Q: What surface of the target does this antibody Fv cover?

A: The target is a Rap1a immunity protein domain-containing protein from Bacteria candidate phyla, and the Fv covers a mostly helical face with a short loop. All structures and binding effects here are predictions, plausible guesses rather than measurements.

Q: The target sequence is: MKKVYGYVALACVVLAAGEAAAITGNDYQRLTPQERAMYVAGTLEGWIVADTVMRARPSAMFSTTFGQIVRCVSGRLSTAEVRTLVDRFVSRNPGERKQDMGQLVLLALDEACRK

The starting design is: VH: QVQLQQSGAELVKPGASVKLSCKASGYDSDIFVSYWVKQRPGQGLEWIGEIELEYGLTNFNEKFKSKATLTVDKSSSTAYMQLSSLTSEDSAVYYCTRMNLDGYWGQGTLVTVSA VL: DIQMTQSPASLSVSVGETVTITCRASENILYLLAWYQQKQGKSPQLLVYAADQLADGVPSRFSGSGSGTQYSLKINSLQSEDFGSYYCQHYNFFSRTFGGGTKLEIK

Here is the predicted structure of the unmutated complex.
């Protein structure tokens, strides 16, 4: 079960292939500061790789806002700074805490990068 | 606007320790990550490490883990770097910088280690 | 650890010329590369981040490009204020590595 490489095939095999076990903003707030930093680092690492792939194959369906946000934070913000921005966004927006954490990271960084 | 004010030049003896400071002024944001960079005379730049203000979480260049200690005073928006067991190799200008969207750098602190 | 090799080490050019400085990484760095300018006696200043994004206030005559292991900084129509040293930097979650630098001198 430790094989990450099987996730594409696992998503097709498992009955709940469309259901993601994403943490919410409420789950995130229960993490320690170190755990939140690691979550953010993992999220950003995945997004940087995805952006690299999308740079090679631009598509009308690909969000230019997502790519702009990823590039805004790459090389300018540390993961600690991103964690702080995300922590504050979640804290300031209690009505949003039921959303998936991936979306909350995106919203937080969109807010920070619009300046 | 935002300025990073570093402490003044230091003339110290081998084997001693020195504590450098970096204070932010003119900035209303609580987001603060302090990066430290070394530059020996006529040479390039070396990243030493970083510390974030909120929880004091750190990352270090392994080369400097036993040489440098980073701390923060959250109430004064001041980061500190202590260099221990000084040798002539530690004679350099030391910059603090705050990685954020604005990219601020301090003016540098010259440390001279002389018998 | 990732090694960053920057070339040339120095370059003598005239105002108005176009300059290209290169930086090669020992492995794929996924566009995680910045360029800094350091004028004589001053602290470094960010020019480019994420390989090709211009920092705020940087003139459009500066541009970054590259992918994988090879990246470049280009300065079109060099101005007198552009002389100084230039450094590339790779970064990731836990470390930052500067290239050896390029000194840009007036011919």
């Amino acid at each position: 079960m430790k094989k990450v490489y099987g996730y594409v095939a696992l998503a097709c095999v498992v009955l709940a292939a469309g259901e993601a076990a994403a943490i919410t903003g409420n789950d995130y707030q229960r993490l320690t500061p170190q755990e939140r930093a690691m979550y953010v680092a993992g999220t950003l690492e995945g997004w940087i790789v995805a952006d690299t792939v999308m740079r090679a194959r631009p598509s009308a369906m690909f969000s230019t806002t997502f790519g702009q946000i990823v590039r805004c934070v790459s090389g300018r913000l540390s993961t600690a700074e991103v964690r702080t921005l995300v922590d504050r966004f979640v804290s300031r927006n209690p009505g949003e805490r039921k959303q998936d954490m991936g979306q909350l990271v995106l919203l937080a960084l969109d807010e920070a990068c619009r300046k | 606007q935002v300025q990073l004010q570093q402490s003044g030049a230091e003339l110290v003896k081998p084997g001693a320790s020195v504590k450098l400071s970096c204070k932010a002024s003119g900035y209303d944001s609580d987001i603060f990550v302090s990066y430290w960079v070394k530059q020996r005379p006529g040479q390039g730049l070396e990243w030493i490490g970083e510390i974030e203000l909120e929880y004091g979480l750190t990352n270090f260049n392994e080369k400097f883990k036993s040489k440098a200690t980073l701390t923060v005073d959250k109430s004064s928006s001041t980061a500190y770097m202590q260099l221990s067991s000084l040798t002539s190799e530690d004679s350099a200008v030391y910059y603090c910088t705050r990685m954020n969207l604005d990219g601020y750098w301090g003016q540098g602190t010259l440390v001279t280690v002389s018998a | 650890d990732i090694q960053m090799t920057q070339s040339p080490a120095s370059l003598s050019v005239s105002v108005g010329e176009t300059v290209t400085i290169t930086c090669r990484a020992s492995e794929n760095i996924l566009y995680l590369l910045a360029w800094y300018q350091q004028k004589q006696g001053k602290s470094p200043q960010l020019l480019v981040y994420a390989a090709d994004q211009l920092a705020d206030g940087v003139p459009s005559r500066f541009s970054g490009s590259g992918s994988g292991t090879q990246y470049s900084l280009k300065i079109n129509s060099l101005q007198s204020e552009d002389f100084g040293s230039y450094y590339c930097q790779h970064y990731n979650f836990f470390s930052r590595t500067f290239g050896g630098g390029t000194k840009l001198e007036i011919k």

With each chain numbered sequentially, what meets what?

A: Heavy D30 and E52 form salt bridges with target R88 and R83, while the heavy CDR3 lies against target R76 and L77 in the loop. The light chain covers target I48, T52 and R55 and reaches the loop too.

Q: What about heavy Y to W at position 55, light L to R at 30 and light L to N at 32?

A: The candidate is computed to be unfavorable and is dropped. Heavy Y55 lies against target P33 and R83 and hydrogen-bonds to R36, while light L32 meets target I48. The candidate has no reliable pose, so what replaces those contacts is unknown.

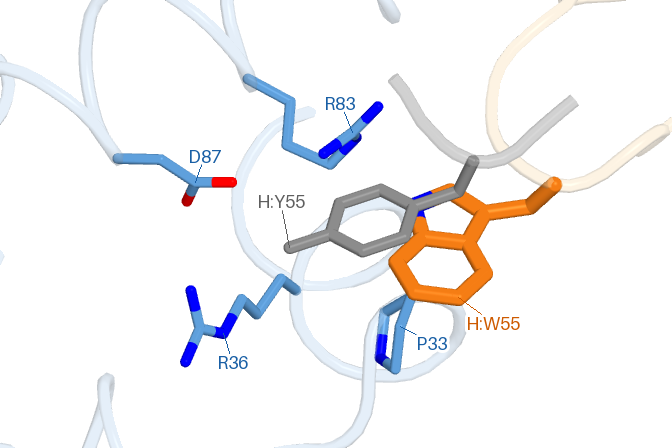
Heavy Y to W at position 55 near target P33, R36 and R83, with the old side chain gray, the new one orange and the target blue. The close-ups each come from a single predicted structure, whose polar contacts are dashed; the text counts only contacts that most of the models share.

Q: And heavy I to W at position 31, heavy N to Y at 100 and light A to Q at 50?

A: These are computed to be about neutral, so the starting design stays. Heavy Y100 reaches target L77 and L85, and light Q50 hydrogen-bonds to target S74, but heavy W31 finds no lasting partner. Added contacts need not bring a predicted gain.

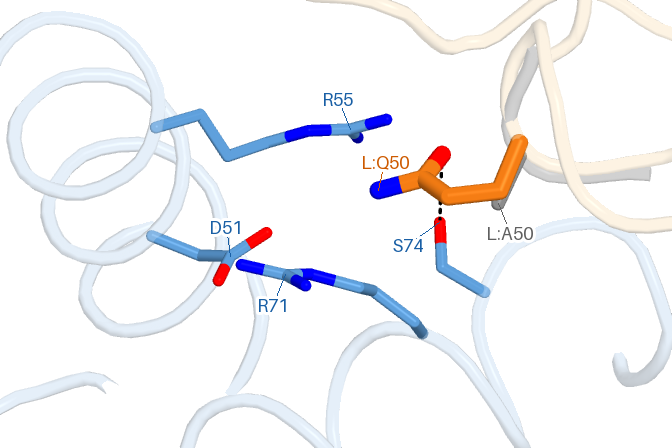
Light A to Q at position 50 near target R55, R71 and S74.

Q: What does heavy L to F at position 101 do alone?

A: It is computed to be favorable, giving the best design so far. The leucine touches target C72 and R76; the phenylalanine lies against R76 and L77. Its broad ring may fill this spot better, even though the light chain loses its hold on target R71.

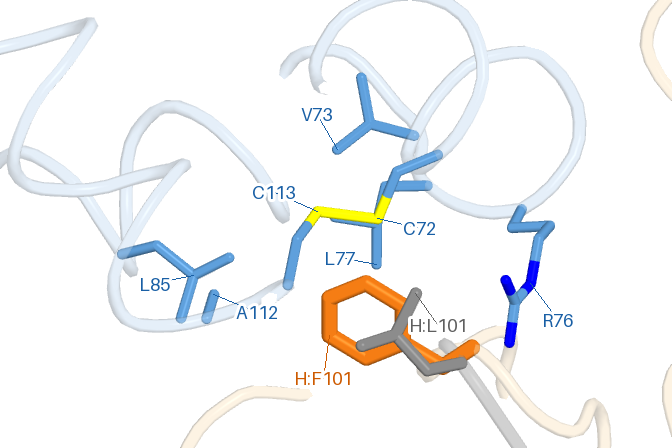
Heavy L to F at position 101 near target C72, R76 and L77.

Q: Suppose that design takes heavy Y to W at position 55, light L to V at 30 and light A to G at 50?

A: The result is computed to be strongly unfavorable, and F101 remains the only replacement kept. No dependable pose emerges. Tryptophan lacks the hydroxyl that heavy Y55 can offer target R36, and valine may fall short of target T52, which light L30 touches, but neither effect is isolated.

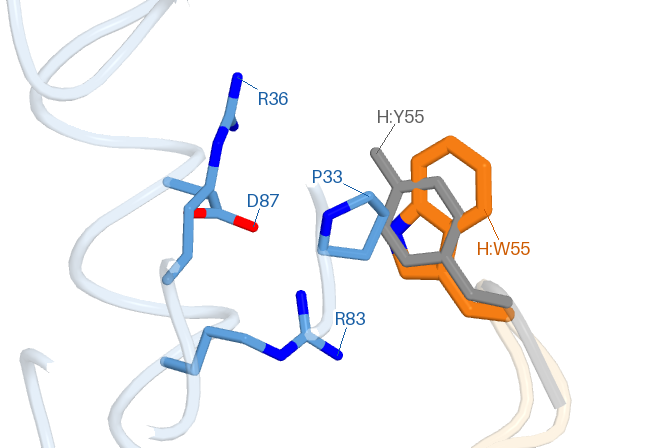
Heavy Y to W at position 55 near target P33, R36, R83 and D87.

Q: How about heavy E to T at position 50, light Y to Q at 31 and light Q to I at 53?

A: This set is computed to be strongly unfavorable and is discarded. Of the original residues, only light Y31 makes substantial contact, against target T52 and R55. Losing its ring is a plausible cause, though the placement is too uncertain to tell.

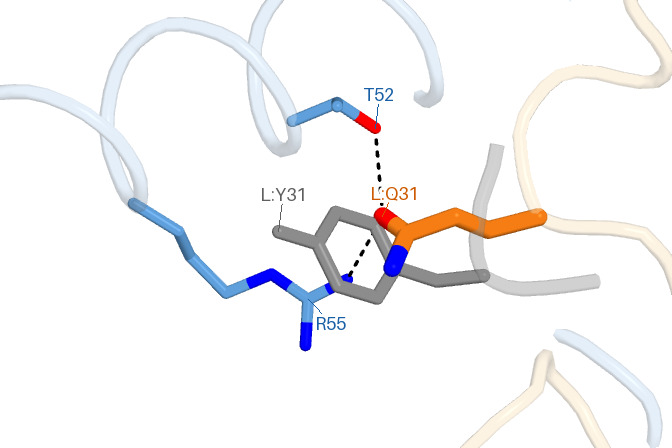
Light Y to Q at position 31 near target T52 and R55.

Q: What if the light chain takes L to V at position 30, Y to N at 31 and Y to G at 49?

A: That is computed to be very unfavorable and is not kept. The replacements remove the ring beside target T52 and R55, along with framework Y49, which lies on target G75 and R76 and hydrogen-bonds to the latter. Smaller residues may leave too little supporting surface; the new pose is unresolved.

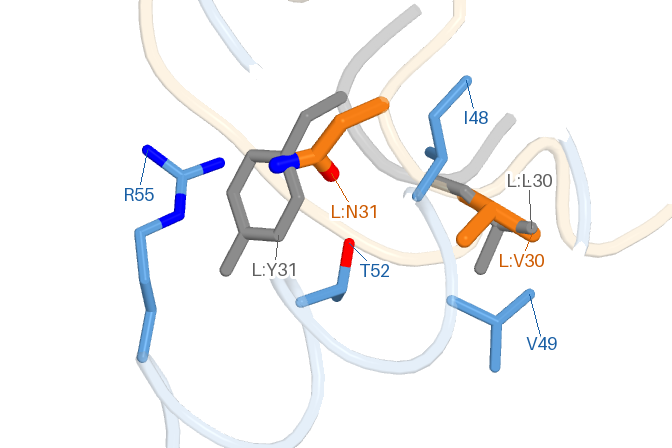
Light L to V at position 30 and Y to N at 31 near target I48, T52 and R55.

Q: And heavy M to T at position 99 by itself?

A: It is computed to be roughly neutral and is left out. Methionine only grazes the target loop and E81, whereas threonine hydrogen-bonds to E81. That bond may just repay the cost of taking polar groups out of water.

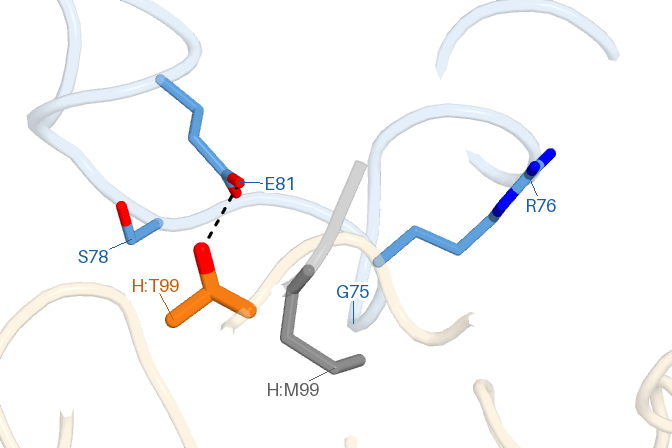
Heavy M to T at position 99 near target R76, S78 and E81.

Q: What follows from heavy E to K at position 54, light L to F at 32 and light Y to I at 91?

A: The combination is computed to be strongly unfavorable and is set aside. Light L32 meets target I48, and light Y91 hydrogen-bonds to the backbone of target G75, which isoleucine's side chain cannot do. Heavy E54 has no regular partner, but lysine might be repelled by the target's arginines. Without a trustworthy pose, these remain guesses.

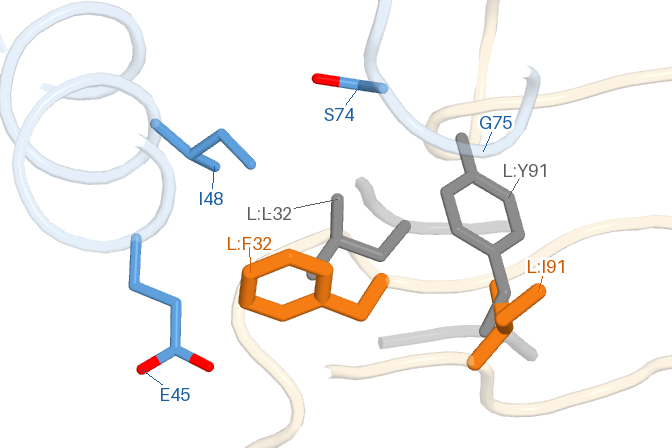
Light L to F at position 32 and Y to I at 91 near target I48, S74 and G75.

Q: Consider heavy V to T at position 33, light L to Y at 30 and light F to S at 93.

A: Together they are computed to be favorable, and all carry forward. Heavy T33 adds hydrogen bonds to target S78 and E81 where valine simply rests on E81. Light S93 trades broad ring contact for hydrogen bonds to target E45 and T79, and light Y30 meets target V49 instead of T52. Heavy E54 also pairs with target R88. Better polar matching may explain the shared gain.

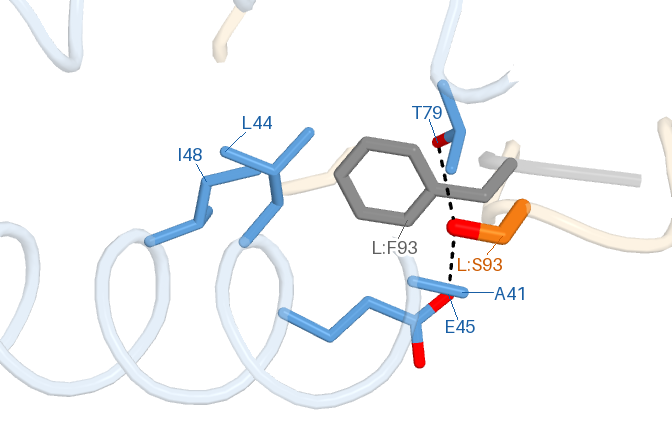
Light F to S at position 93 near target A41, E45 and T79.

Q: What about heavy Y to E at position 55, heavy G to E at 103 and light Y to H at 91?

A: This candidate is computed to be favorable and becomes the best design so far. Heavy E55 turns a hydrogen bond with target R36 into a salt bridge, though it sits near the like-charged target D87. Heavy 103 and light 91 make little or no contact before or after. The salt bridge is an appealing explanation, but is not tested alone.

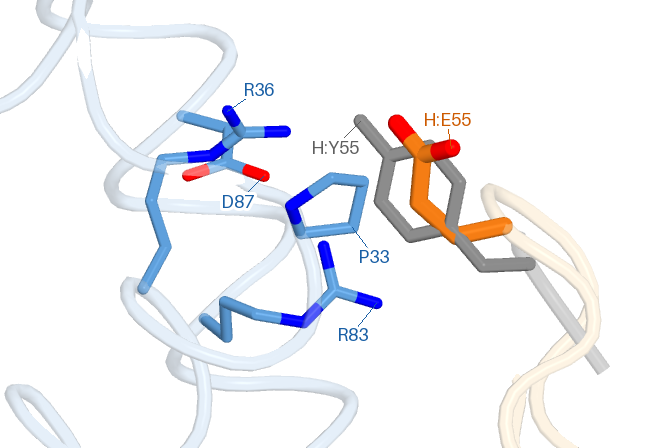
Heavy Y to E at position 55 near target R36, R83 and D87.

Q: Does heavy F to Y at position 32 matter?

A: Its effect is computed to be negligible, so phenylalanine stays. Either ring just brushes target E81, and the added hydroxyl gains no bond to the target.

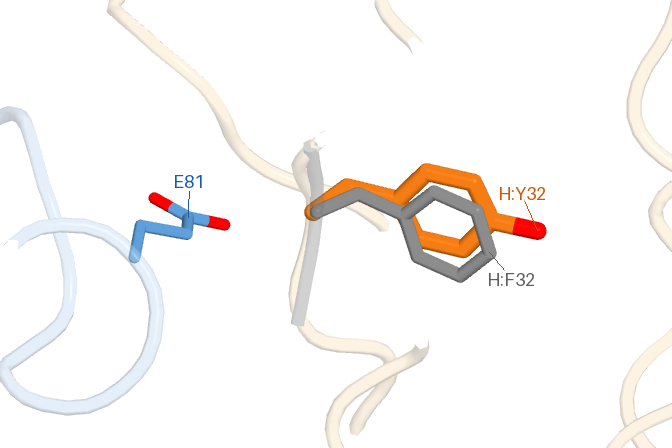
Heavy F to Y at position 32 near target E81.

Q: And light S to I at position 93?

A: That replacement is computed to be unfavorable, and serine is retained. Isoleucine touches target A41, E45 and T79 but loses serine's hydrogen bonds to the latter two. This suggests that polar pairing matters more here than hydrophobic bulk.

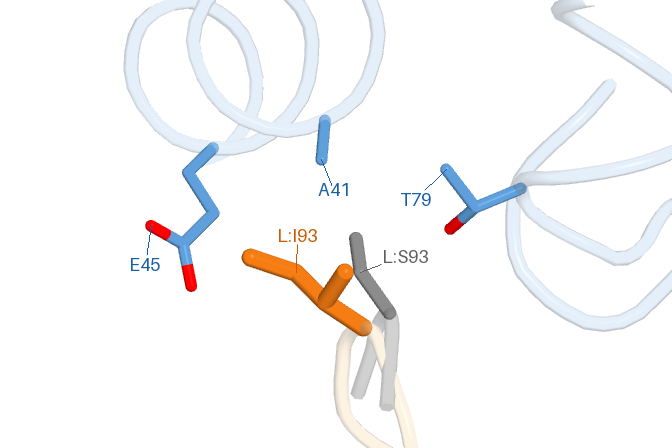
Light S to I at position 93 near target A41, E45 and T79.

Q: What about heavy M to T at position 99 with light N to D at 92?

A: The pair is computed to be favorable and joins the best design so far. Heavy 99 gives up contact with target R76 and L77 to hydrogen-bond to E81, as heavy T33 also does. Light 92 shifts from skimming target E45 to skimming K3. Since threonine alone is neutral in the earlier design, the gain may depend on D92 or on the intervening replacements.

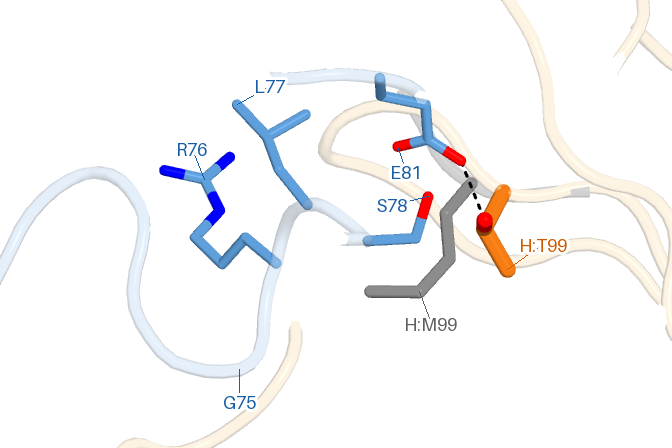
Heavy M to T at position 99 near target R76, L77 and E81.

Q: How do heavy F to N at position 101, light Y to G at 30 and light H to Y at 91 fare?

A: They are computed to be unfavorable and are not adopted. Heavy N101 keeps backbone bonding to target R76 but loses the ring's fit against C72, R76 and L77. Light G30 gives up most contact with target V49 and T52. These losses may outweigh light Y91's hydrogen bond to the backbone of target S74.

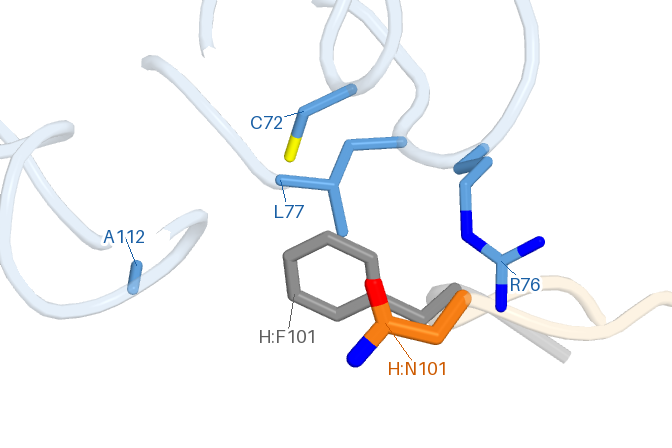
Heavy F to N at position 101 near target C72, R76 and L77.

Q: And heavy F to I at position 101 with light Y to F at 31?

A: This pairing is computed to be unfavorable and is dropped. Light F31 preserves tyrosine's contacts with target T52 and R55, while heavy I101 still rests on target L77 but no longer on C72 or R76. That points tentatively to position 101.

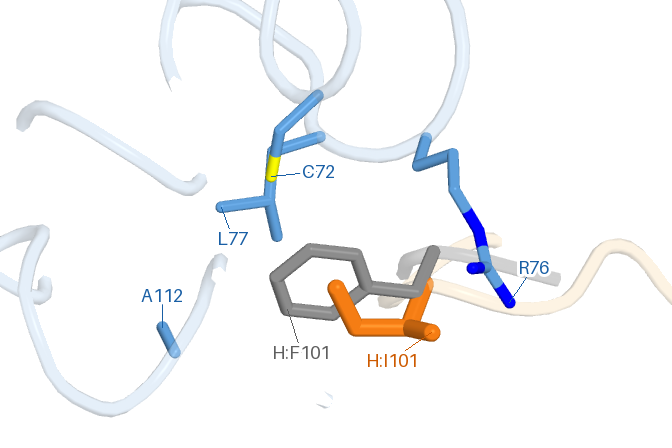
Heavy F to I at position 101 near target C72, R76 and L77.

Q: What happens with heavy E to Q at position 52 and light Y to Q at 31?

A: The outcome is computed to be strongly unfavorable, so neither is kept. Heavy Q52 stays on target A80 but loses the salt bridge to R83, which heavy E55 takes up. Light Q31 hydrogen-bonds to target R55 but leaves T52. The missing charge, the missing ring or both could be responsible.

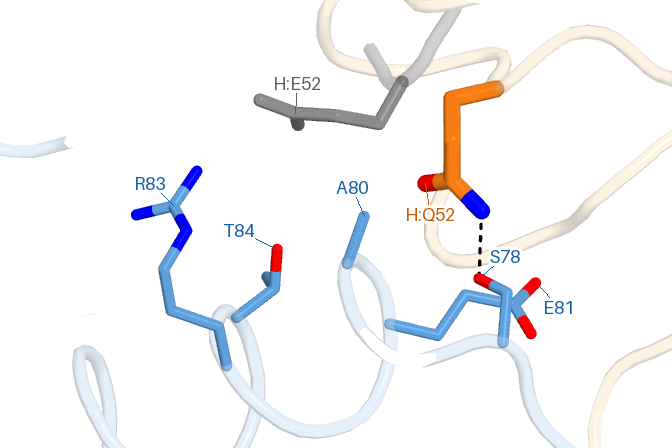
Heavy E to Q at position 52 near target A80 and R83.

Q: What of heavy F to L at position 101, light Y to N at 31 and light H to N at 91?

A: These are computed to be unfavorable, leaving the best design so far unchanged. Heavy L101 keeps target R76 and L77 but loses C72. Light N31 hardly reaches target T52 and R55, and light N91 loses histidine's contact with target S78. Each smaller residue covers less, which may add up.

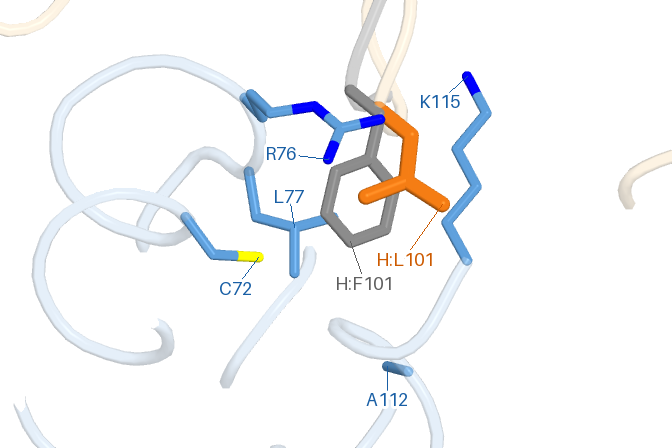
Heavy F to L at position 101 near target C72, R76 and L77.

Q: And in the heavy chain, F to Y at position 32, T to S at 99 and F to L at 101?

A: The candidate is computed to be unfavorable and is not kept. Y32 still only brushes target E81, S99 loses threonine's hydrogen bond to it, and L101 loses target C72. Given the earlier single replacements, position 101 is a likelier cause than 32, and 99 may contribute.

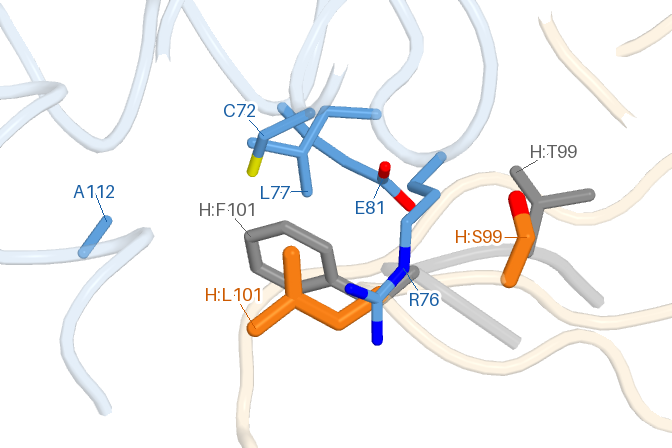
Heavy F to L at position 101 and T to S at 99 near target C72, R76, L77 and E81.

Q: Which design is best overall?

A: The one with heavy T33, E55, T99, F101 and E103 and light Y30, H91, D92 and S93. It is computed to be far more favorable than the start, with a confidently modelled interface.

Its sequence is: VH: QVQLQQSGAELVKPGASVKLSCKASGYDSDIFTSYWVKQRPGQGLEWIGEIELEEGLTNFNEKFKSKATLTVDKSSSTAYMQLSSLTSEDSAVYYCTRTNFDEYWGQGTLVTVSA VL: DIQMTQSPASLSVSVGETVTITCRASENIYYLLAWYQQKQGKSPQLLVYAADQLADGVPSRFSGSGSGTQYSLKINSLQSEDFGSYYCQHHDSFSRTFGGGTKLEIK

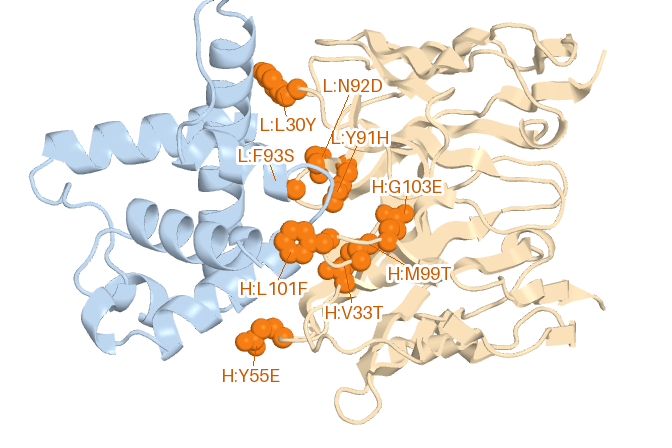
The final complex, with the target pale blue, the binder pale orange and side chains that differ from the start as orange spheres.

Q: What does this target want from a binder?

A: The predictions favor phenylalanine at heavy 101, against target C72, R76 and L77, and a small hydrogen-bonding serine at light 93, beside target E45 and T79. Single replacements support both choices.

With less direct evidence, they favor acidic residues at heavy 30, 52, 54 and 55 facing target R88, R83 and R36, and threonines at heavy 33 and 99 bonding to target E81. Light Y30, Y31 and L32 cover the target helix from I48 to R55, and light Y49 supports target R76.

The predictions argue against smaller residues at heavy 101 and isoleucine at light 93. Removing the ring at light 31, neutralizing heavy E52, or placing lysine at heavy 54 or tryptophan at heavy 55 also looks risky, though each appears only alongside other replacements.